# A nanobody against a Cellvibrio DUF5329 protein

The starting design is a 117-residue nanobody (VHH), modelled against a DUF5329 domain-containing protein from an unclassified Cellvibrio, possibly just one domain of that protein.

Target sequence: MKHILSLVLLSLCFATHAEDLDLSTKQEIEHLFNYLKDSGCEFNRNGTWYGSSEAVNHLRKKYDYLVGKGMLTSSEAFIQKAASESSMSGKPYQVKCAEKEVVLSSLWFTAELKKYRNSHSR

Starting nanobody: QVQLQESGGGLVQPGGSLRLSCAASGSISSGDDVGWYRQAPGKQREPVAISLRPDLIEYAEPVKGRFTISRDNAQNKVYLQMNSLKPEDTAVYYCWLKKGRAPGPSWGQGTQVTVSS

Numbering runs sequentially along each chain and follows no antibody scheme. All structures and binding changes here are computed by a predictive model, and none is measured.

The nanobody lies along a target helix that displays K61, K62, Y65 and K69. Its CDR1 and CDR3 meet at target K69, while CDR2 runs from target Y65 to a loop bearing S87 and M88. In the framework, binder P47 touches target M88 and binder K64 hydrogen-bonds to target Y50.

Each design is made from, and compared with, the best one so far, called the reference. Mutations are always in the binder.

## CDR2 and CDR3 along the helix

Q: Design 1 combines D55S in CDR2 with G100F in CDR3. The backbones of D55 and G100 hydrogen-bond to target K61 and K69, respectively. Would the pair strengthen predicted binding?

A: No, it is predicted to weaken greatly, and the reference stays. The model finds no reliable placement for the binder. A bulky ring may not fit where glycine brings the backbone up to target K69, but this design alone cannot separate the mutations.

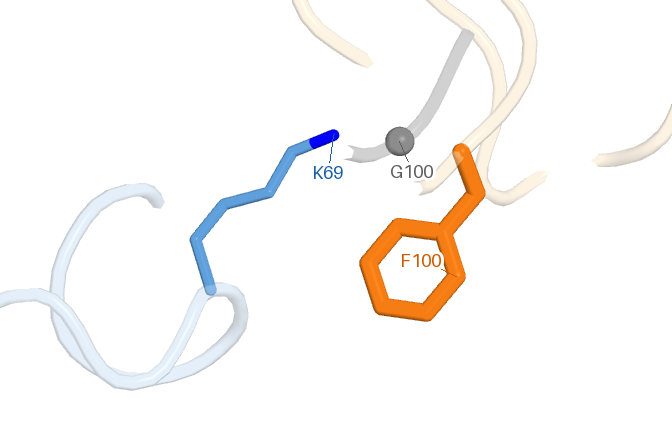
G100F beside target K69, with the old side chain gray, the new one orange and target residues blue, as in all the close-ups. In every panel, a dashed line is a polar contact in that particular model; the text follows the consensus of the predictions, so the two can differ.

Q: Design 2 carries only D55S, at the residue whose backbone bonds to target K61. Is it likely to compromise the binder's hold?

A: Unlikely; the predicted hold stays about the same, and the mutation is not kept. S55 only grazes target K61. Binder L56 leaves target Y65, and binder E58 trades hydrogen bonds to target N46 and S86 for a salt bridge with target R45. The aspartate seems dispensable, which points to G100F as the main problem in design 1.

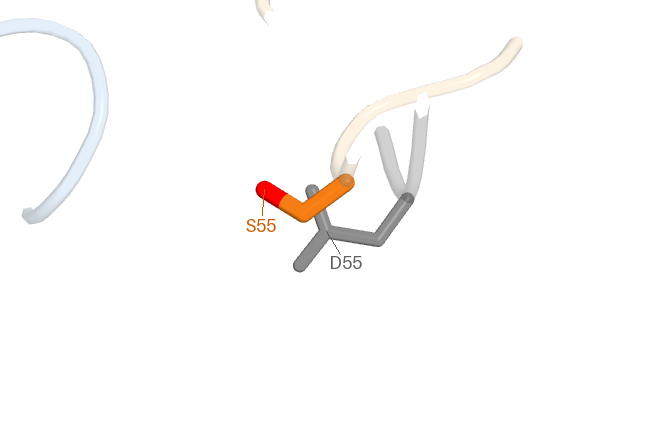
D55S, with no target residue near enough to be drawn.

Q: Design 3 pairs R53S with E58D, both in CDR2. R53 rests against target Y65, while E58 hydrogen-bonds to target N46 and S86 and touches H58 and M88. Does the pair reduce predicted binding?

A: No, predicted binding holds, and the reference is unchanged. S53 has no lasting contact. D58 keeps target N46 and M88 and forms a salt bridge with target R45. Either both changes are mild or their effects cancel.

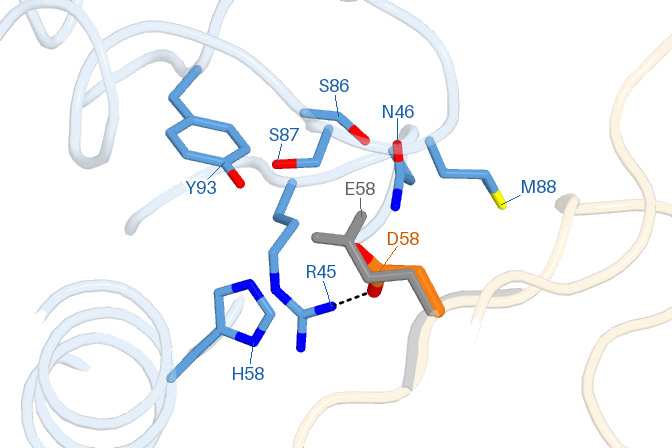
E58D among target R45, N46, H58, S86, S87, M88 and Y93.

Q: Design 4 makes R53L alone, replacing the arginine that lies against target Y65. Would the modelled binding get stronger?

A: Yes, it is predicted to get stronger, and this becomes the reference. L53 still touches target Y65, so the list of partners does not explain the gain. Plausibly, leucine covers the aromatic ring without bringing a positive charge to a lysine-rich helix.

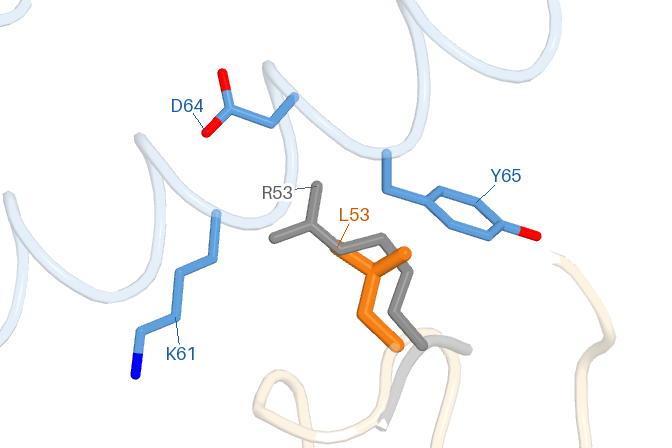
R53L near target K61, D64 and Y65.

Q: Design 5 introduces L56W in CDR2, where leucine nestles among target K61, K62 and Y65. Is this likely to compromise the hold?

A: Yes, the predicted hold is far weaker, so L56 stays. Tryptophan reaches the same residues, but binder D55 stops resting on target K61, and binder E58 loses target N46 and H58. The large ring probably nudges its neighbours out of place.

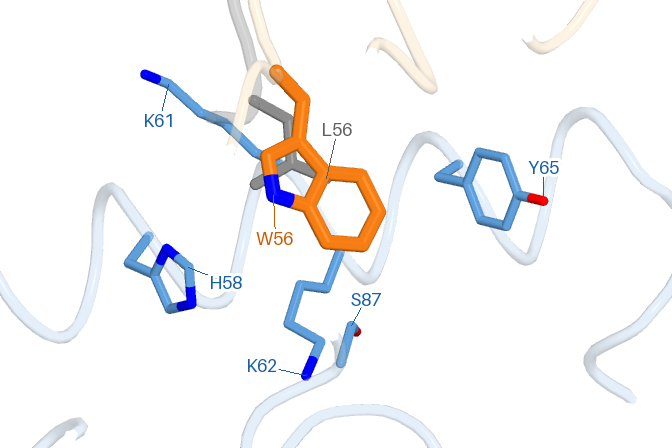
L56W with target H58, K61, K62, Y65 and S87.

## CDR2 between the M88 loop and Y65

Q: Design 6 combines I50Q and Y59K in CDR2. I50 sits against target M88, and Y59 only brushes target N46 and M88. Does the pair reduce predicted binding?

A: No, it increases it, and both mutations join the reference. Q50 keeps target M88 and adds a hydrogen bond to target S87, while K59 hardly reaches M88. Binder E58 gains a bond to target S87 and loses the one to N46. Binder L53 reaches target K69, and binder D55 lets go of target K61. Glutamine's amide seems well suited to the serine-rich loop, although neither mutation is tested alone.

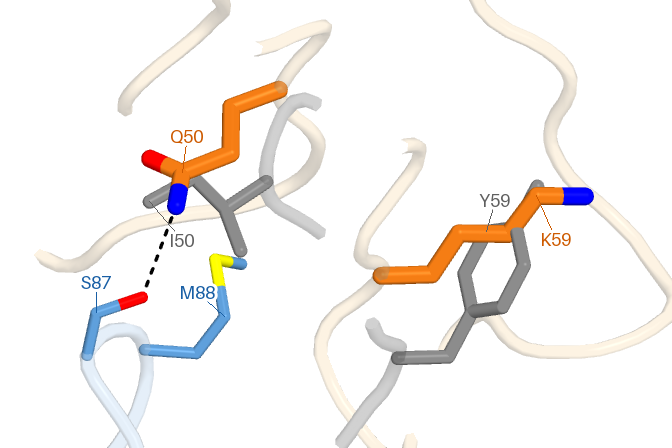
I50Q and Y59K by target S87 and M88.

Q: Design 7 makes L52I in CDR2, where leucine leans on target Y65. Would the isomer be expected to bind more strongly?

A: No, predicted binding is far weaker, and L52 stays. No dependable complex emerges. Isoleucine is about as hydrophobic as leucine but branches closer to the backbone, so the likely issue is shape.

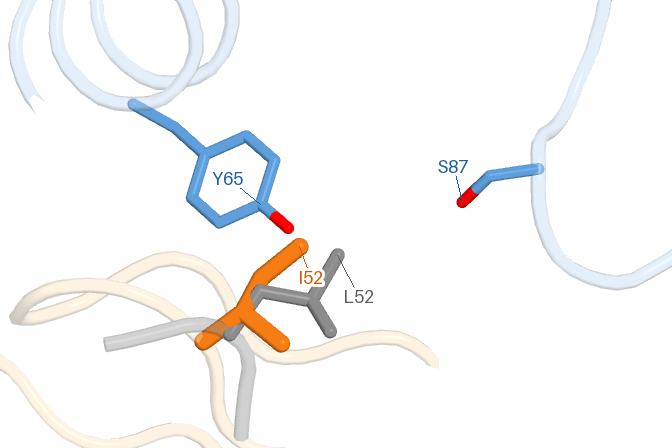
L52I near target Y65 and S87.

## CDR3 at the end of the helix

Q: Design 8 makes R101D. The arginine lies against target K69 and hydrogen-bonds to its backbone. Is an aspartate here likely to compromise the hold?

A: Yes, severely, by the prediction, and the reference stands. The model cannot settle on a binding position. An acid might seem a good partner for lysine, but backbone carbonyls at the end of a helix want a hydrogen-bond donor. Arginine probably supplies one, and aspartate cannot.

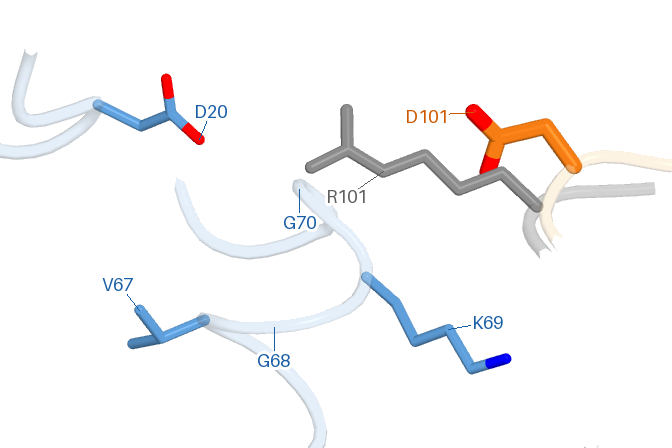
R101D, laid onto the reference pose, with target D20, V67, G68, K69 and G70.

Q: Design 9 tries R101F, replacing the same arginine that touches target K69 and bonds to its backbone. Does it reduce predicted binding?

A: Yes, it reduces it sharply, and R101 stays. Again the placement is uncertain. Phenylalanine offers bulk without a negative charge, so both results suggest that arginine's reach, positive charge or donor groups are what matter.

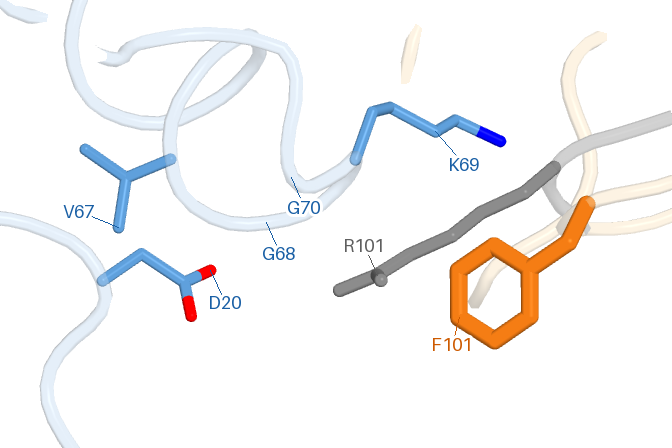
R101F, laid onto the reference pose, with target D20, V67, G68, K69 and G70.

## Around Y65 and K69

Q: Design 10 makes L52F, putting a ring where leucine meets target Y65. Would predicted binding get stronger?

A: No, it weakens instead, and the mutation is dropped. F52 still touches target Y65, and binder D55 regains target K61. However, binder Q50 and E58 lose their bonds to target S87, and binder L53 leaves target K69. The larger side chain appears to shift how CDR2 sits.

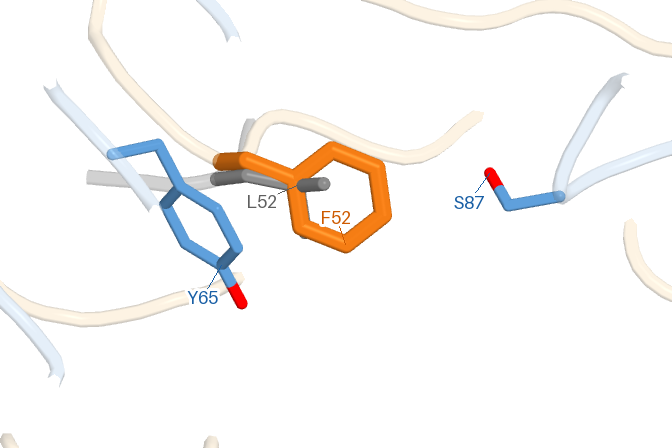
L52F near target Y65 and S87.

Q: Design 11 makes D33E in CDR1. The aspartate touches and hydrogen-bonds to target Y65 and forms a salt bridge with target K69. Is the longer acid likely to compromise the hold?

A: Yes, the predicted hold falls steeply, so D33 stays. The model gives no trustworthy arrangement of the pair. Since the charge is unchanged, the extra length probably makes a poorer fit between these target residues.

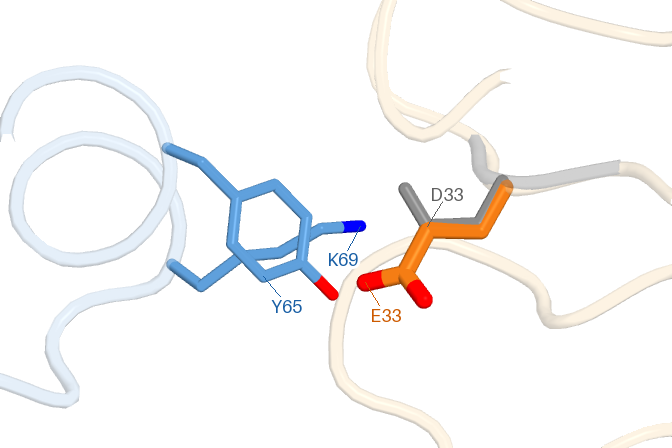
D33E, laid onto the reference pose, with target Y65 and K69.

Q: Design 12 makes L53P, where leucine touches target Y65 and K69. Does proline reduce predicted binding?

A: No, it increases it, giving a new reference. P53 keeps only target Y65. Binder P54 now meets target D64, and binder D55 returns to target K61, though it also nears the like charge of target D64. Binder L56 leaves target Y65. Consecutive prolines may stiffen the turn in a shape that follows the helix.

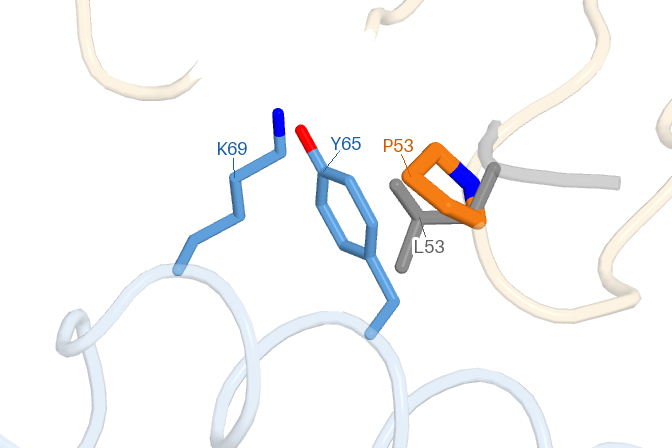
L53P beside target Y65 and K69.

Q: Design 13 combines G31R in CDR1 with E58L in CDR2. G31 bonds through its backbone to target K69, while E58 bonds to target S87 and touches M88. Would the pair strengthen modelled binding?

A: No, it is predicted to be far weaker, and neither mutation is kept. The binder moves to a different pose, in which neither new residue holds a steady contact. Arginine may be repelled by target K69, and leucine cannot make the side-chain bond to target S87. Either could be responsible.

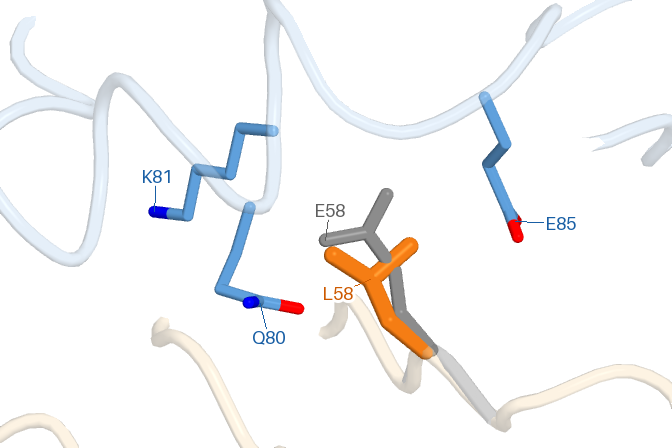
E58L, with the old binder laid onto the new pose, near target Q80, K81 and E85.

Q: Design 14 makes L52Y, replacing the leucine against target Y65. Is tyrosine likely to compromise the hold?

A: Yes, the predicted hold weakens, and L52 stays. Y52 keeps target Y65, binder E58 picks up target H58, and binder E61 bonds to target T48. As with phenylalanine, though, binder Q50 loses its bond to target S87, suggesting that a ring here disturbs the fit nearby.

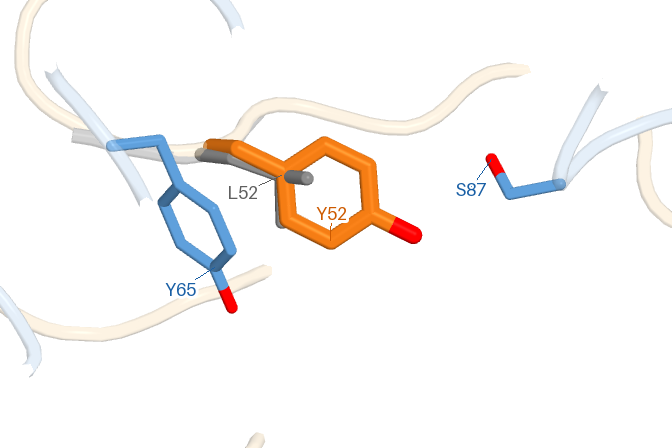
L52Y near target Y65 and S87.

Q: Design 15 pairs D32N with D33E in CDR1. D32 only skims target K69, while D33 engages both target Y65 and K69. Does the pair reduce predicted binding?

A: Yes, it reduces it, and the reference stands. N32 makes no stable contact, while E33 reproduces the aspartate's interactions and binder E61 bonds to target T48. Yet binder G31 and G100 lose their backbone bonds to target K69, and binder Q50 loses its bond to target S87. The longer acid may displace the lysine. The drop is smaller than in design 11, but the reference has changed too, so D32N cannot be credited.

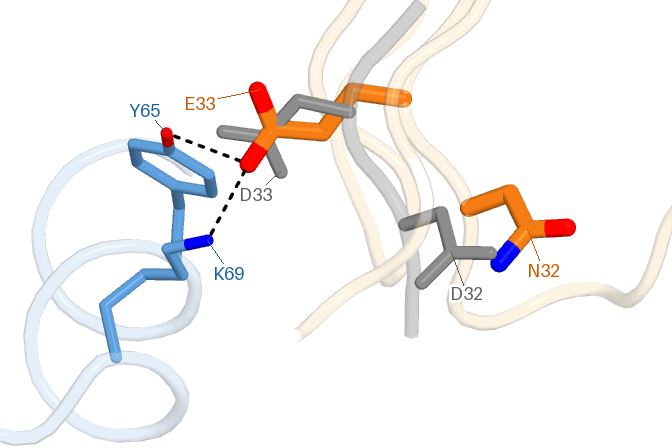
D32N and D33E with target Y65 and K69.

Q: Design 16 makes P53R, restoring the original arginine where proline touches target Y65. Would predicted binding get stronger?

A: No, it weakens greatly, so P53 stays. R53 touches target Y65 and K69, and binder L56 regains Y65, but binder P54 and D55 pull away from target D64 and K61. This undoes the arrangement that came with proline and probably sets a positive charge beside target K69.

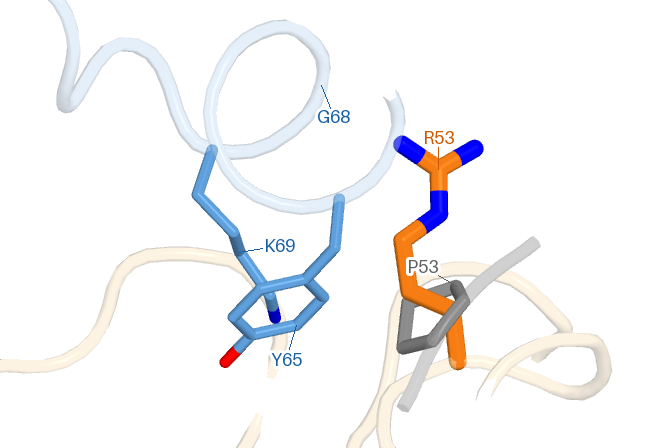
P53R with target Y65, G68 and K69.

## CDR2 beside S87 and M88

Q: Design 17 makes E58L alone, replacing the glutamate that bonds to target S87 and touches M88. Is this likely to compromise the hold?

A: Yes, the predicted hold is much weaker, and E58 stays. The model finds no convincing pose. Despite the nearby methionine, this spot seems to want a polar, probably acidic group. E58L could account for the drop in design 13, leaving the effect of G31R unknown.

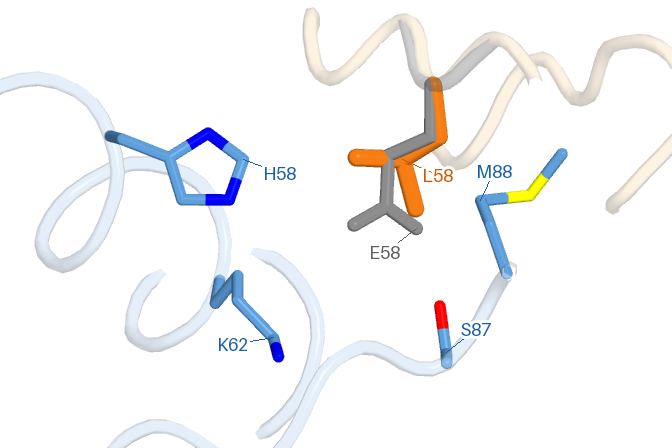
E58L, laid onto the reference pose, with target H58, K62, S87 and M88.

Q: Design 18 makes E58D, shortening the acid that contacts target S87 and M88. Does it reduce predicted binding?

A: No, predicted binding holds, and the reference is unchanged. D58 keeps target M88 but lacks the bond to S87. Together with designs 3 and 17, this suggests that an acid near the target's basic residues matters more than that particular bond.

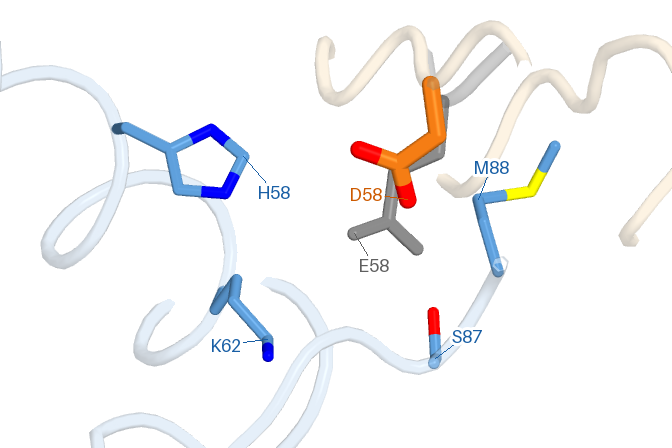
E58D with target H58, K62, S87 and M88.

## What the target asks of a binder

The best design is design 12, which differs from the start by I50Q, R53P and Y59K. Its predicted binding is far better than the start's, and its interface is modelled with confidence.

Final nanobody: QVQLQESGGGLVQPGGSLRLSCAASGSISSGDDVGWYRQAPGKQREPVAQSLPPDLIEKAEPVKGRFTISRDNAQNKVYLQMNSLKPEDTAVYYCWLKKGRAPGPSWGQGTQVTVSS

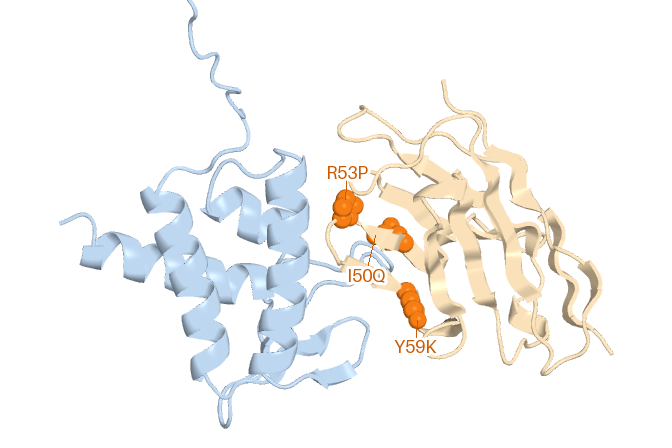
The whole final complex, with the target pale blue, the binder pale orange and side chains that differ from the start as orange spheres.

Around target K69, the predictions favor keeping the binder's original residues. G31 and G100 offer backbone hydrogen bonds, and the short acid D33 links target K69 and Y65. Binder R101 bonds to the backbone of target G68 and K69 and, in the final model, forms a salt bridge with target E19. Avoid a longer acid at 33, aspartate or phenylalanine at 101, and probably bulk at 100.

Along target K61, K62 and Y65, the predictions favor compact nonpolar side chains: leucine at binder positions 52 and 56, and proline at 53. Avoid isoleucine or aromatic rings at 52, arginine at 53 and tryptophan at 56. Position 55 appears more tolerant.

At target S87 and M88, they favor polar side chains that can also lie against methionine: glutamine at binder position 50, tested only together with K59, and either acid at 58, where leucine should be avoided. Throughout, shape and charge appear to count for more than added bulk.